Q: The target is the peptidase M10 metallopeptidase domain-containing protein from Kytococcus schroeteri.

Target sequence: MRGMRGMRGMLAVAIAAGSVSVTPPPTTNSASAYEHTGCSFRTDYRWHVDSVSSADEQAWRSALVDVASTDVDFQPARAGIETTVNLYTKNYGTTSWDGYAKWFNCTTSAVAYTNRDHTRSYSNTKKQALAAHEIGHTVGLDHETGCVIMVDNTAKRSACGLVKLTTDDRRGINALY

Starting binder: MRRRRIRILIYPTTPNGKDINKAVKEILELAKKEGESAEFELSLADIPKLNEAVLKEIEEYFF

Here is the predicted structure of the unmutated complex.
Amino acid sequence: MRGMRGMRGMLAVAIAAGSVSVTPPPTTNSASAYEHTGCSFRTDYRWHVDSVSSADEQAWRSALVDVASTDVDFQPARAGIETTVNLYTKNYGTTSWDGYAKWFNCTTSAVAYTNRDHTRSYSNTKKQALAAHEIGHTVGLDHETGCVIMVDNTAKRSACGLVKLTTDDRRGINALY
Amino acid sequence: MRRRRIRILIYPTTPNGKDINKAVKEILELAKKEGESAEFELSLADIPKLNEAVLKEIEEYFF
């Protein structure tokens, strides 16, 4: 039981909203709303980008530069070094999602996807913000509400004018690494 | 007690925030098509957004 919500749906277990609970923090003067899934890497974040679109590839790379300024131990994959994170843009056809991420065994590897069918109409800053969102999942952030990169939909991120990780997103990453 | 299959946590985002149930179903169908035999898990932040039918499908897929 890790954040037991939807008892009937909890065949799949991840902790809710729930991995946010560092021990009660000292009093803070700012709203820190980041959420953790409970997954994070024990080893280097070793990334690889595979995109069918150069504009989406640039969005991933710009988001990776942004994330490199956090405490995550961040390395590109290279020959002879096992990739732990794959970041894909492909054309998945008509889908209800424009991005998603997956974690395998919670500490081992992650993958993220954006769908070119949606992203081809996005501005470069909207592409980058979506890429940053998915990378946030691959380092261990969960969804939250508000004007942060980790909000769960592209329209809200764009309405907030977001391109890069916010202070709250960065705090969430730095609490893990 | 037995070792569980590989656990896969899924984090969908949508263009407008309105189709999360459809997005989850689409992702589960992709996983089935690719032959992933894994225990699927959604983030707890997303679980309250899902309808009963989708939650039941996740449960039945594993057992």

A: The structures and effects described here come from predictions, and no binding has been measured.

Q: The first round mutates the binder from L to R at position 9, I to V at 10 and T to N at 13. L9 pairs backbones with target W103 and touches C39, I10 grazes target K102, and T13 lies against target G99 and H133. Is predicted binding better or worse?

A: Better, and this becomes the working design. R9 keeps the pairing, V10 rests on target K102, and N13 hydrogen-bonds to target D98, H133, T154 and R157. That polar network may help, but no mutation is tested alone.

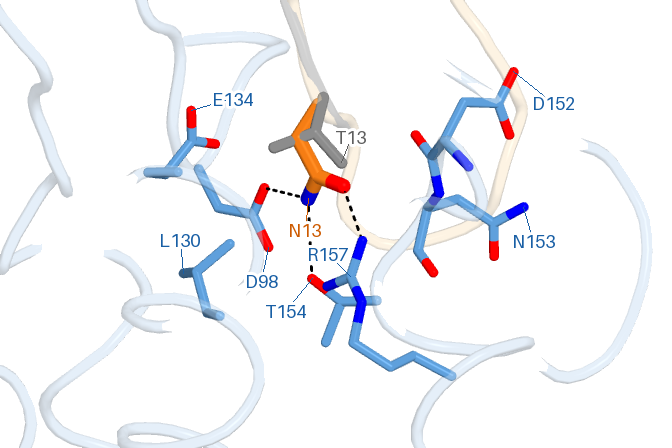
T to N at position 13 near target D98, T154 and R157, with the old side chain gray, the new one orange and target residues blue. Each close-up shows one of several predicted models, with close polar atoms joined by dashes; some don't hold up in repeat predictions, and the text doesn't count them.

Q: Next come E to L at 26 and L to Y at 44. E26 hydrogen-bonds to target S96, while L44 grazes target D142. Would modelled binding worsen or improve?

A: It worsens, so both are dropped. Y44 remains peripheral, and L26 cannot make glutamate's side-chain hydrogen bonds, a likely cost.

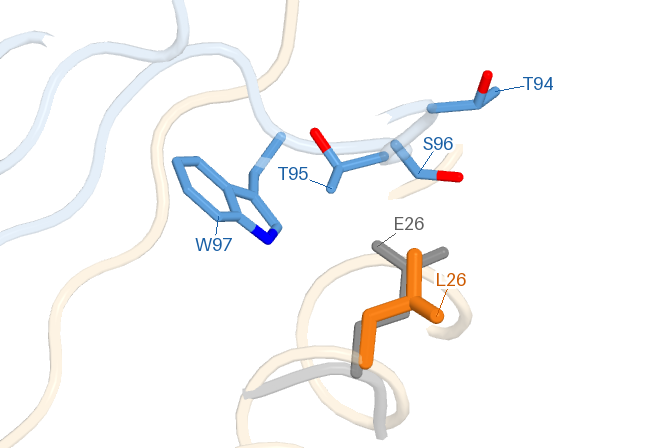
E to L at position 26, beside target T95 and S96.

Q: Which way does predicted affinity move with K to M at 22, which rests on target S96, and L to I at 44, near target D142?

A: It stays about level, and neither is kept. Both make much the same contacts as before.

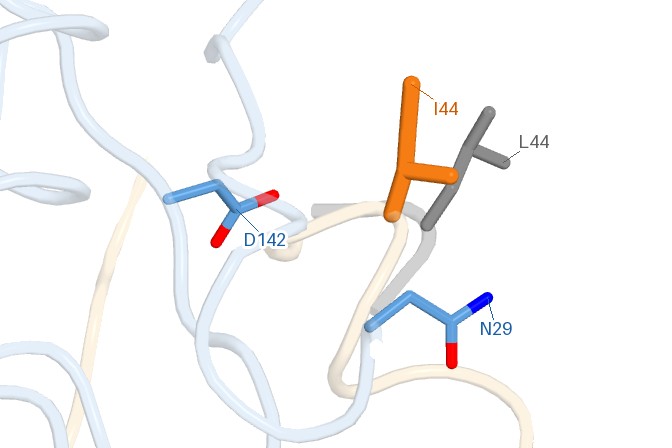
L to I at position 44, with target N29 and D142.

Q: Take N to T at 13, the polar network's center, and T to P at 14, whose backbone bonds to target D152 and T154. Might poorer binding be expected?

A: Yes, so the working design stands. T13 has different hydrogen-bond partners, and P14 loses the bond to target D152, probably because proline has no backbone NH.

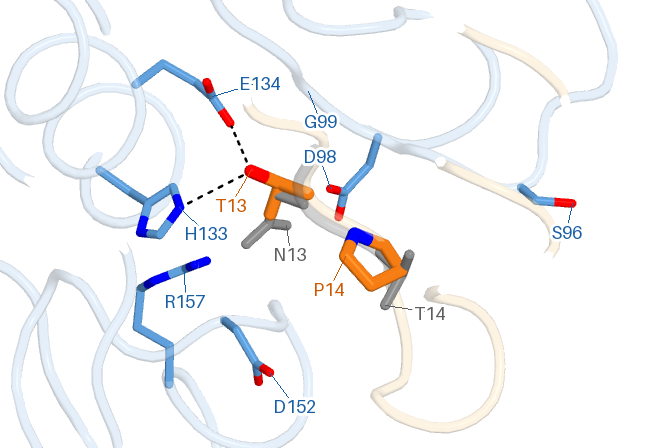
N to T at 13 and T to P at 14, near target D98, H133 and D152.

Q: Could I to L at 6 and L to F at 44, which only brush target N105 and D142 respectively, tighten the predicted hold?

A: No, it stays similar, and neither is adopted. L6 meets target F104, while F44 remains marginal, suggesting that position 44 contributes little.

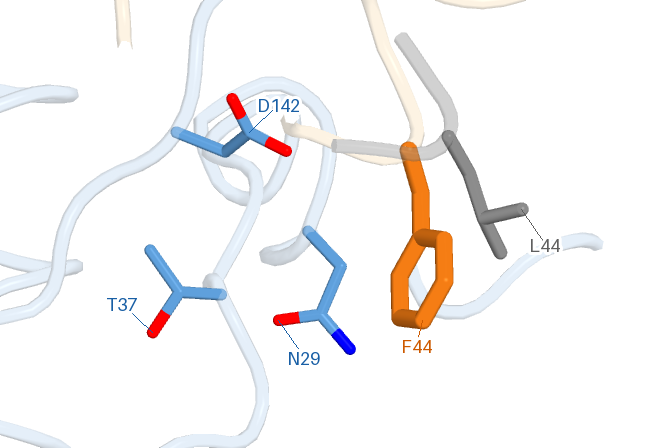
L to F at position 44, with target T37 and D142.

Q: Consider N to P at 13 and T to V at 14. The old backbones bond to target D98, G99, D152 and T154. Is the computed result better or worse?

A: Far worse, and both are discarded. The binder shifts, losing those bonds and its pairing with target W103 and N105. Proline probably disrupts the strand, though valine may contribute.

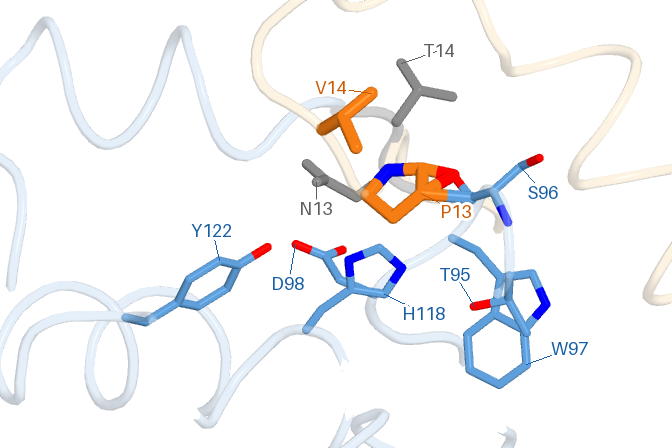
N to P at 13 and T to V at 14, near target D98 and H118.

Q: What about R to S at 9, paired with target W103, and P to L at 15, against target W97, D98 and H118? Would predicted binding fall or rise?

A: Neither, so the working design stays. S9 keeps the pairing, and L15 still meets target D98 and H118, which may explain the tolerance.

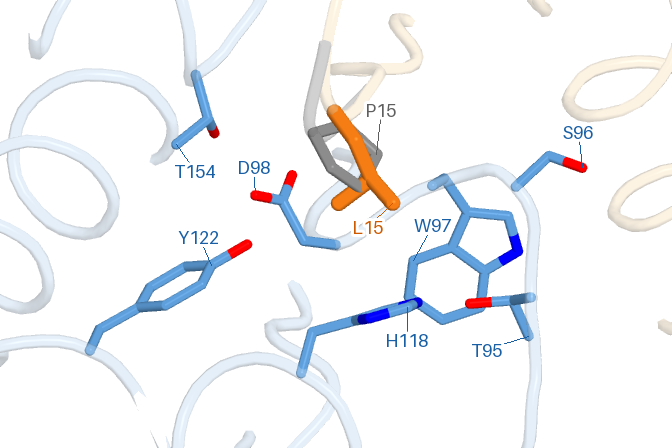
P to L at position 15, near target W97, D98 and H118.

Q: Where does modelled affinity go with N to T at 13 and T to F at 14, the pair bonded to target D98, G99, D152 and T154?

A: Downward, and neither is kept. F14 retains its backbone bonds and reaches target S96, but binder A23 loses contact with target S96 and W97. The ring may crowd that helix away.

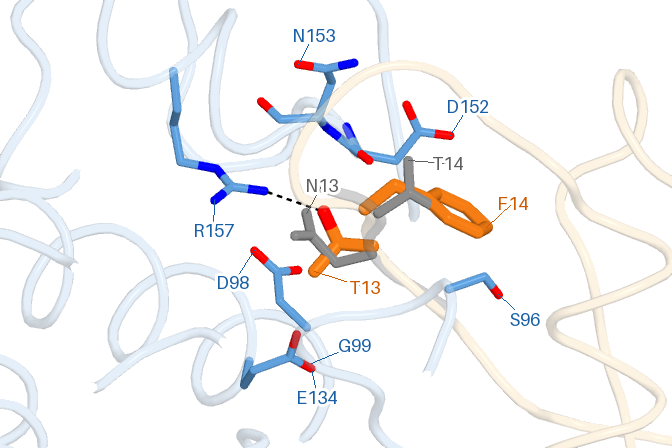
N to T at 13 and T to F at 14, near target S96, D98 and D152.

Q: Now Y to R at 11 and N to D at 16. Y11 lies against target A101, W103, H137 and D142, while N16 skims target N153 and A155. Should we expect weaker binding?

A: No, it is predicted to strengthen, and both join the working design. R11 keeps the backbone pairing with target A101 and much of the packing, adding a salt bridge to target D142. D16 stays peripheral, so arginine is the likelier contributor.

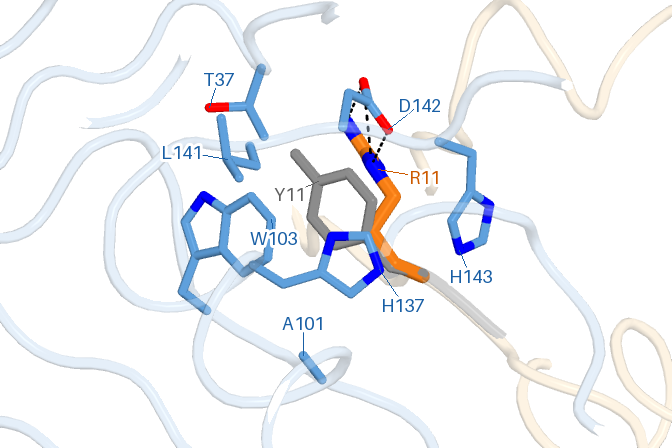
Y to R at position 11, with target W103, H137 and D142.

Q: Could R to Y at 9, E to F at 34 and K to F at 49 give a tighter predicted hold? R9 now meets target C39, W103 and N105, E34 grazes target K102, and K49 forms a salt bridge with target D152.

A: No, a looser one, so none is kept. Y9 loses a hydrogen bond to target N105, and neither phenylalanine finds steady contact. Giving up polar partners probably hurts.

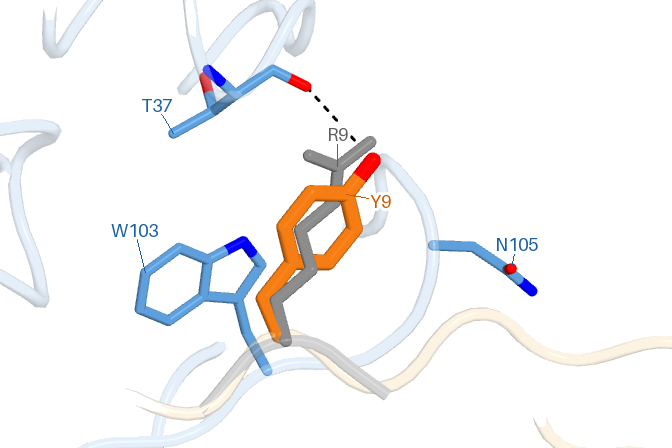
R to Y at position 9, with target W103 and N105.

Q: Tell me how predicted binding responds to I to R at 8, against target K102 and F104, plus N to T at 13, bonded to target D98, T154 and R157.

A: It improves, and both enter the working design. R8 still touches target F104, despite the like charge of K102 nearby. T13 bonds to target R157 and the backbones of D152 and N153. The contacts don't clearly explain the gain, but it suggests that position 14 caused the earlier losses involving T13.

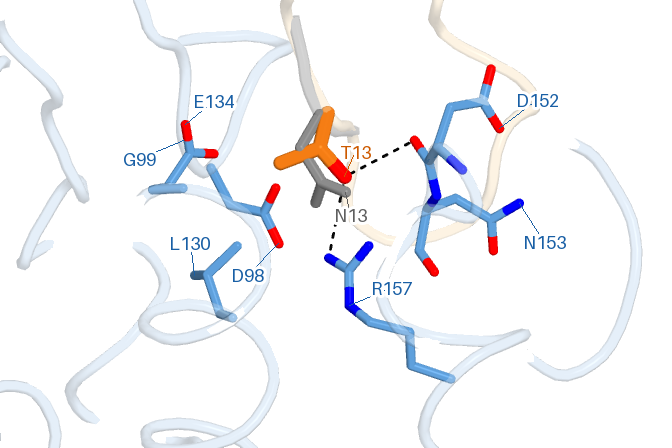
N to T at position 13, near target D152, N153 and R157.

Q: Would P to L at 12, lightly touching target G99 and Y100, and P to H at 15, against target D98 and H118, help or harm modelled binding?

A: They harm it greatly and are dropped. L12 bonds to target H143 and H15 to target Y122, but binder R7 loses its pairing with target N105. Perhaps the prolines set the chain's shape, with P12 the stronger suspect since leucine is tolerated at 15.

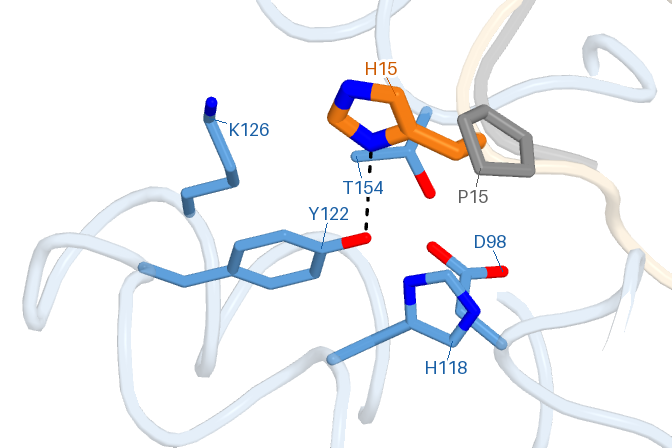
P to H at position 15, near target H118 and Y122.

Q: Which way does computed affinity move with R to N at 7 and R to L at 11? R7 pairs with target N105, and R11 with target A101 while bridging to D142.

A: Down, so both arginines stay. N7 touches target F104 and L11 hardly reaches the target. The lost pairings and salt bridge are plausible causes.

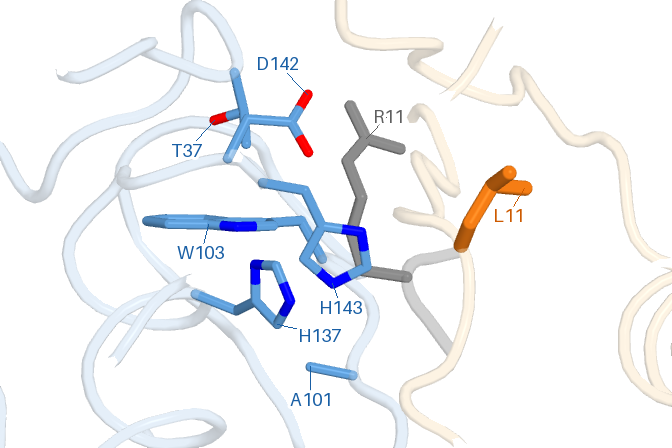
R to L at position 11, with target A101, H137 and D142.

Q: Might T to Y at 14 and E to T at 26 be expected to bind more poorly? T14 bonds to target D98, D152 and T154, and E26 to target S96.

A: Yes, far more poorly, and neither is kept. The binder cannot be placed reliably, so the cause is uncertain, though earlier replacements at both positions also accompany losses.

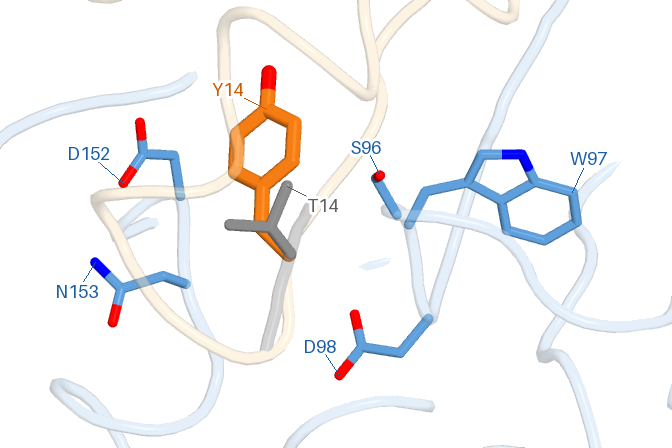
T to Y at position 14, near target S96, D98 and D152.

Q: Could R to K at 11, L to Q at 30 and K to R at 49 tighten the predicted hold? R11 and K49 bridge to target D142 and D152 respectively, and L30 grazes target Y100.

A: No, it loosens sharply, and the working design stands. Both salt bridges survive, while Q30 has no steady contact and binder R9 loses target N105. These changes don't explain so large a drop.

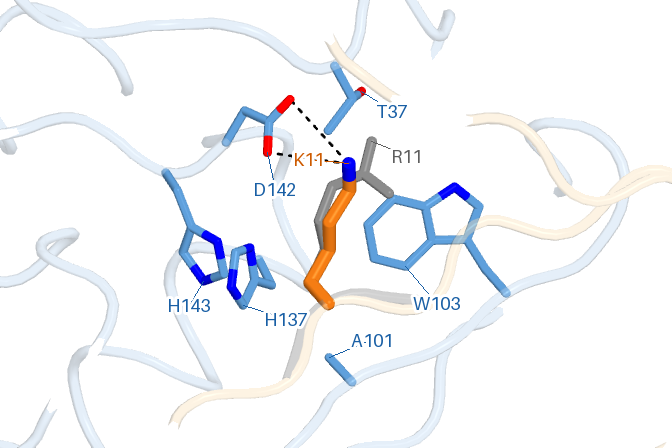
R to K at position 11, with target W103, H137 and D142.

Q: Take R to K at 11, P to L at 12 and T to P at 14. R11 bridges to target D142, P12 brushes target Y100, and T14 bonds to target D98, D152 and T154. Is predicted binding better or worse?

A: Far worse, so all are dropped. K11 keeps the bridge and L12 meets target Y100, but P14 loses its backbone bonds and binder R7 loses target N105. Weakened anchoring at both ends of the strand is a likely reason.

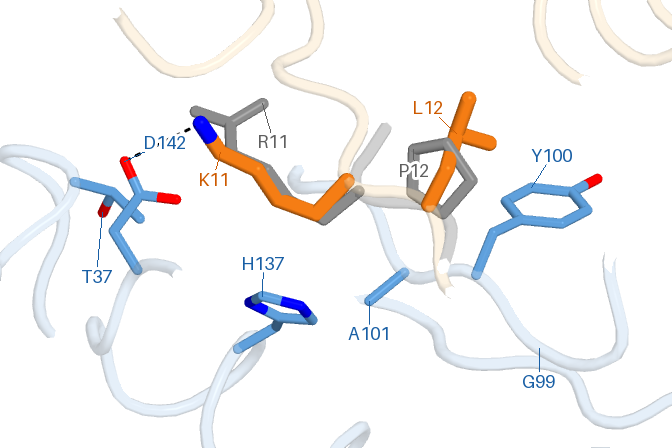
R to K at 11 and P to L at 12, near target Y100, H137 and D142.

Q: Which design comes out best overall?

A: The working design from round eleven, predicted to bind far better than the start, with a confidently modelled interface. It gains R8, R9, V10, R11 and D16, and position 13 is back to threonine.

Final binder: MRRRRIRRRVRPTTPDGKDINKAVKEILELAKKEGESAEFELSLADIPKLNEAVLKEIEEYFF

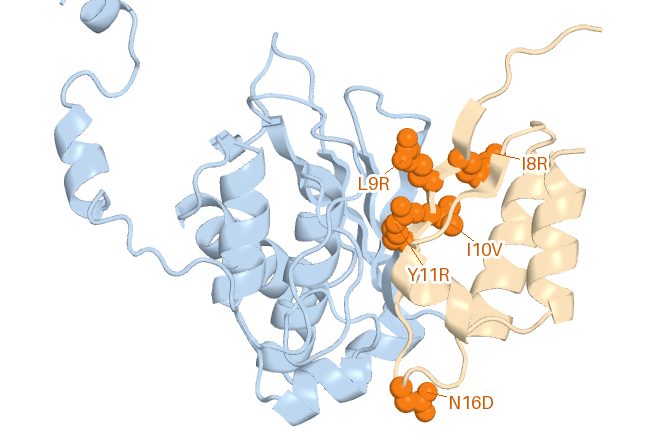
The final complex, with the target pale blue, the binder pale orange and side chains that differ from the start as orange spheres.

Q: What does this target want from a binder?

A: The predictions favor a strand whose positions 7, 9, 11 and 13 pair backbones with target N105, W103, A101 and G99, followed by a loop bonded to target D152, T154 and A155. They favor arginine at 11, for packing and a salt bridge to target D142, proline at 12, a small polar residue at 13 and threonine at 14. Arginine suits 8 and 9, although serine is tolerated at 9.

On the binder's helices, they favor E26 bonding to target S96, nonpolar A23 and I27 against target W97, and a positive charge at 49 facing target D152. Position 44 appears to offer little.

They disfavor proline at 13 or 14, aromatic rings at 14, and trading polar partners for hydrophobic side chains. Lysine at 11 also appears only in poorer designs. Because mutations come in groups, each single-position preference remains an inference.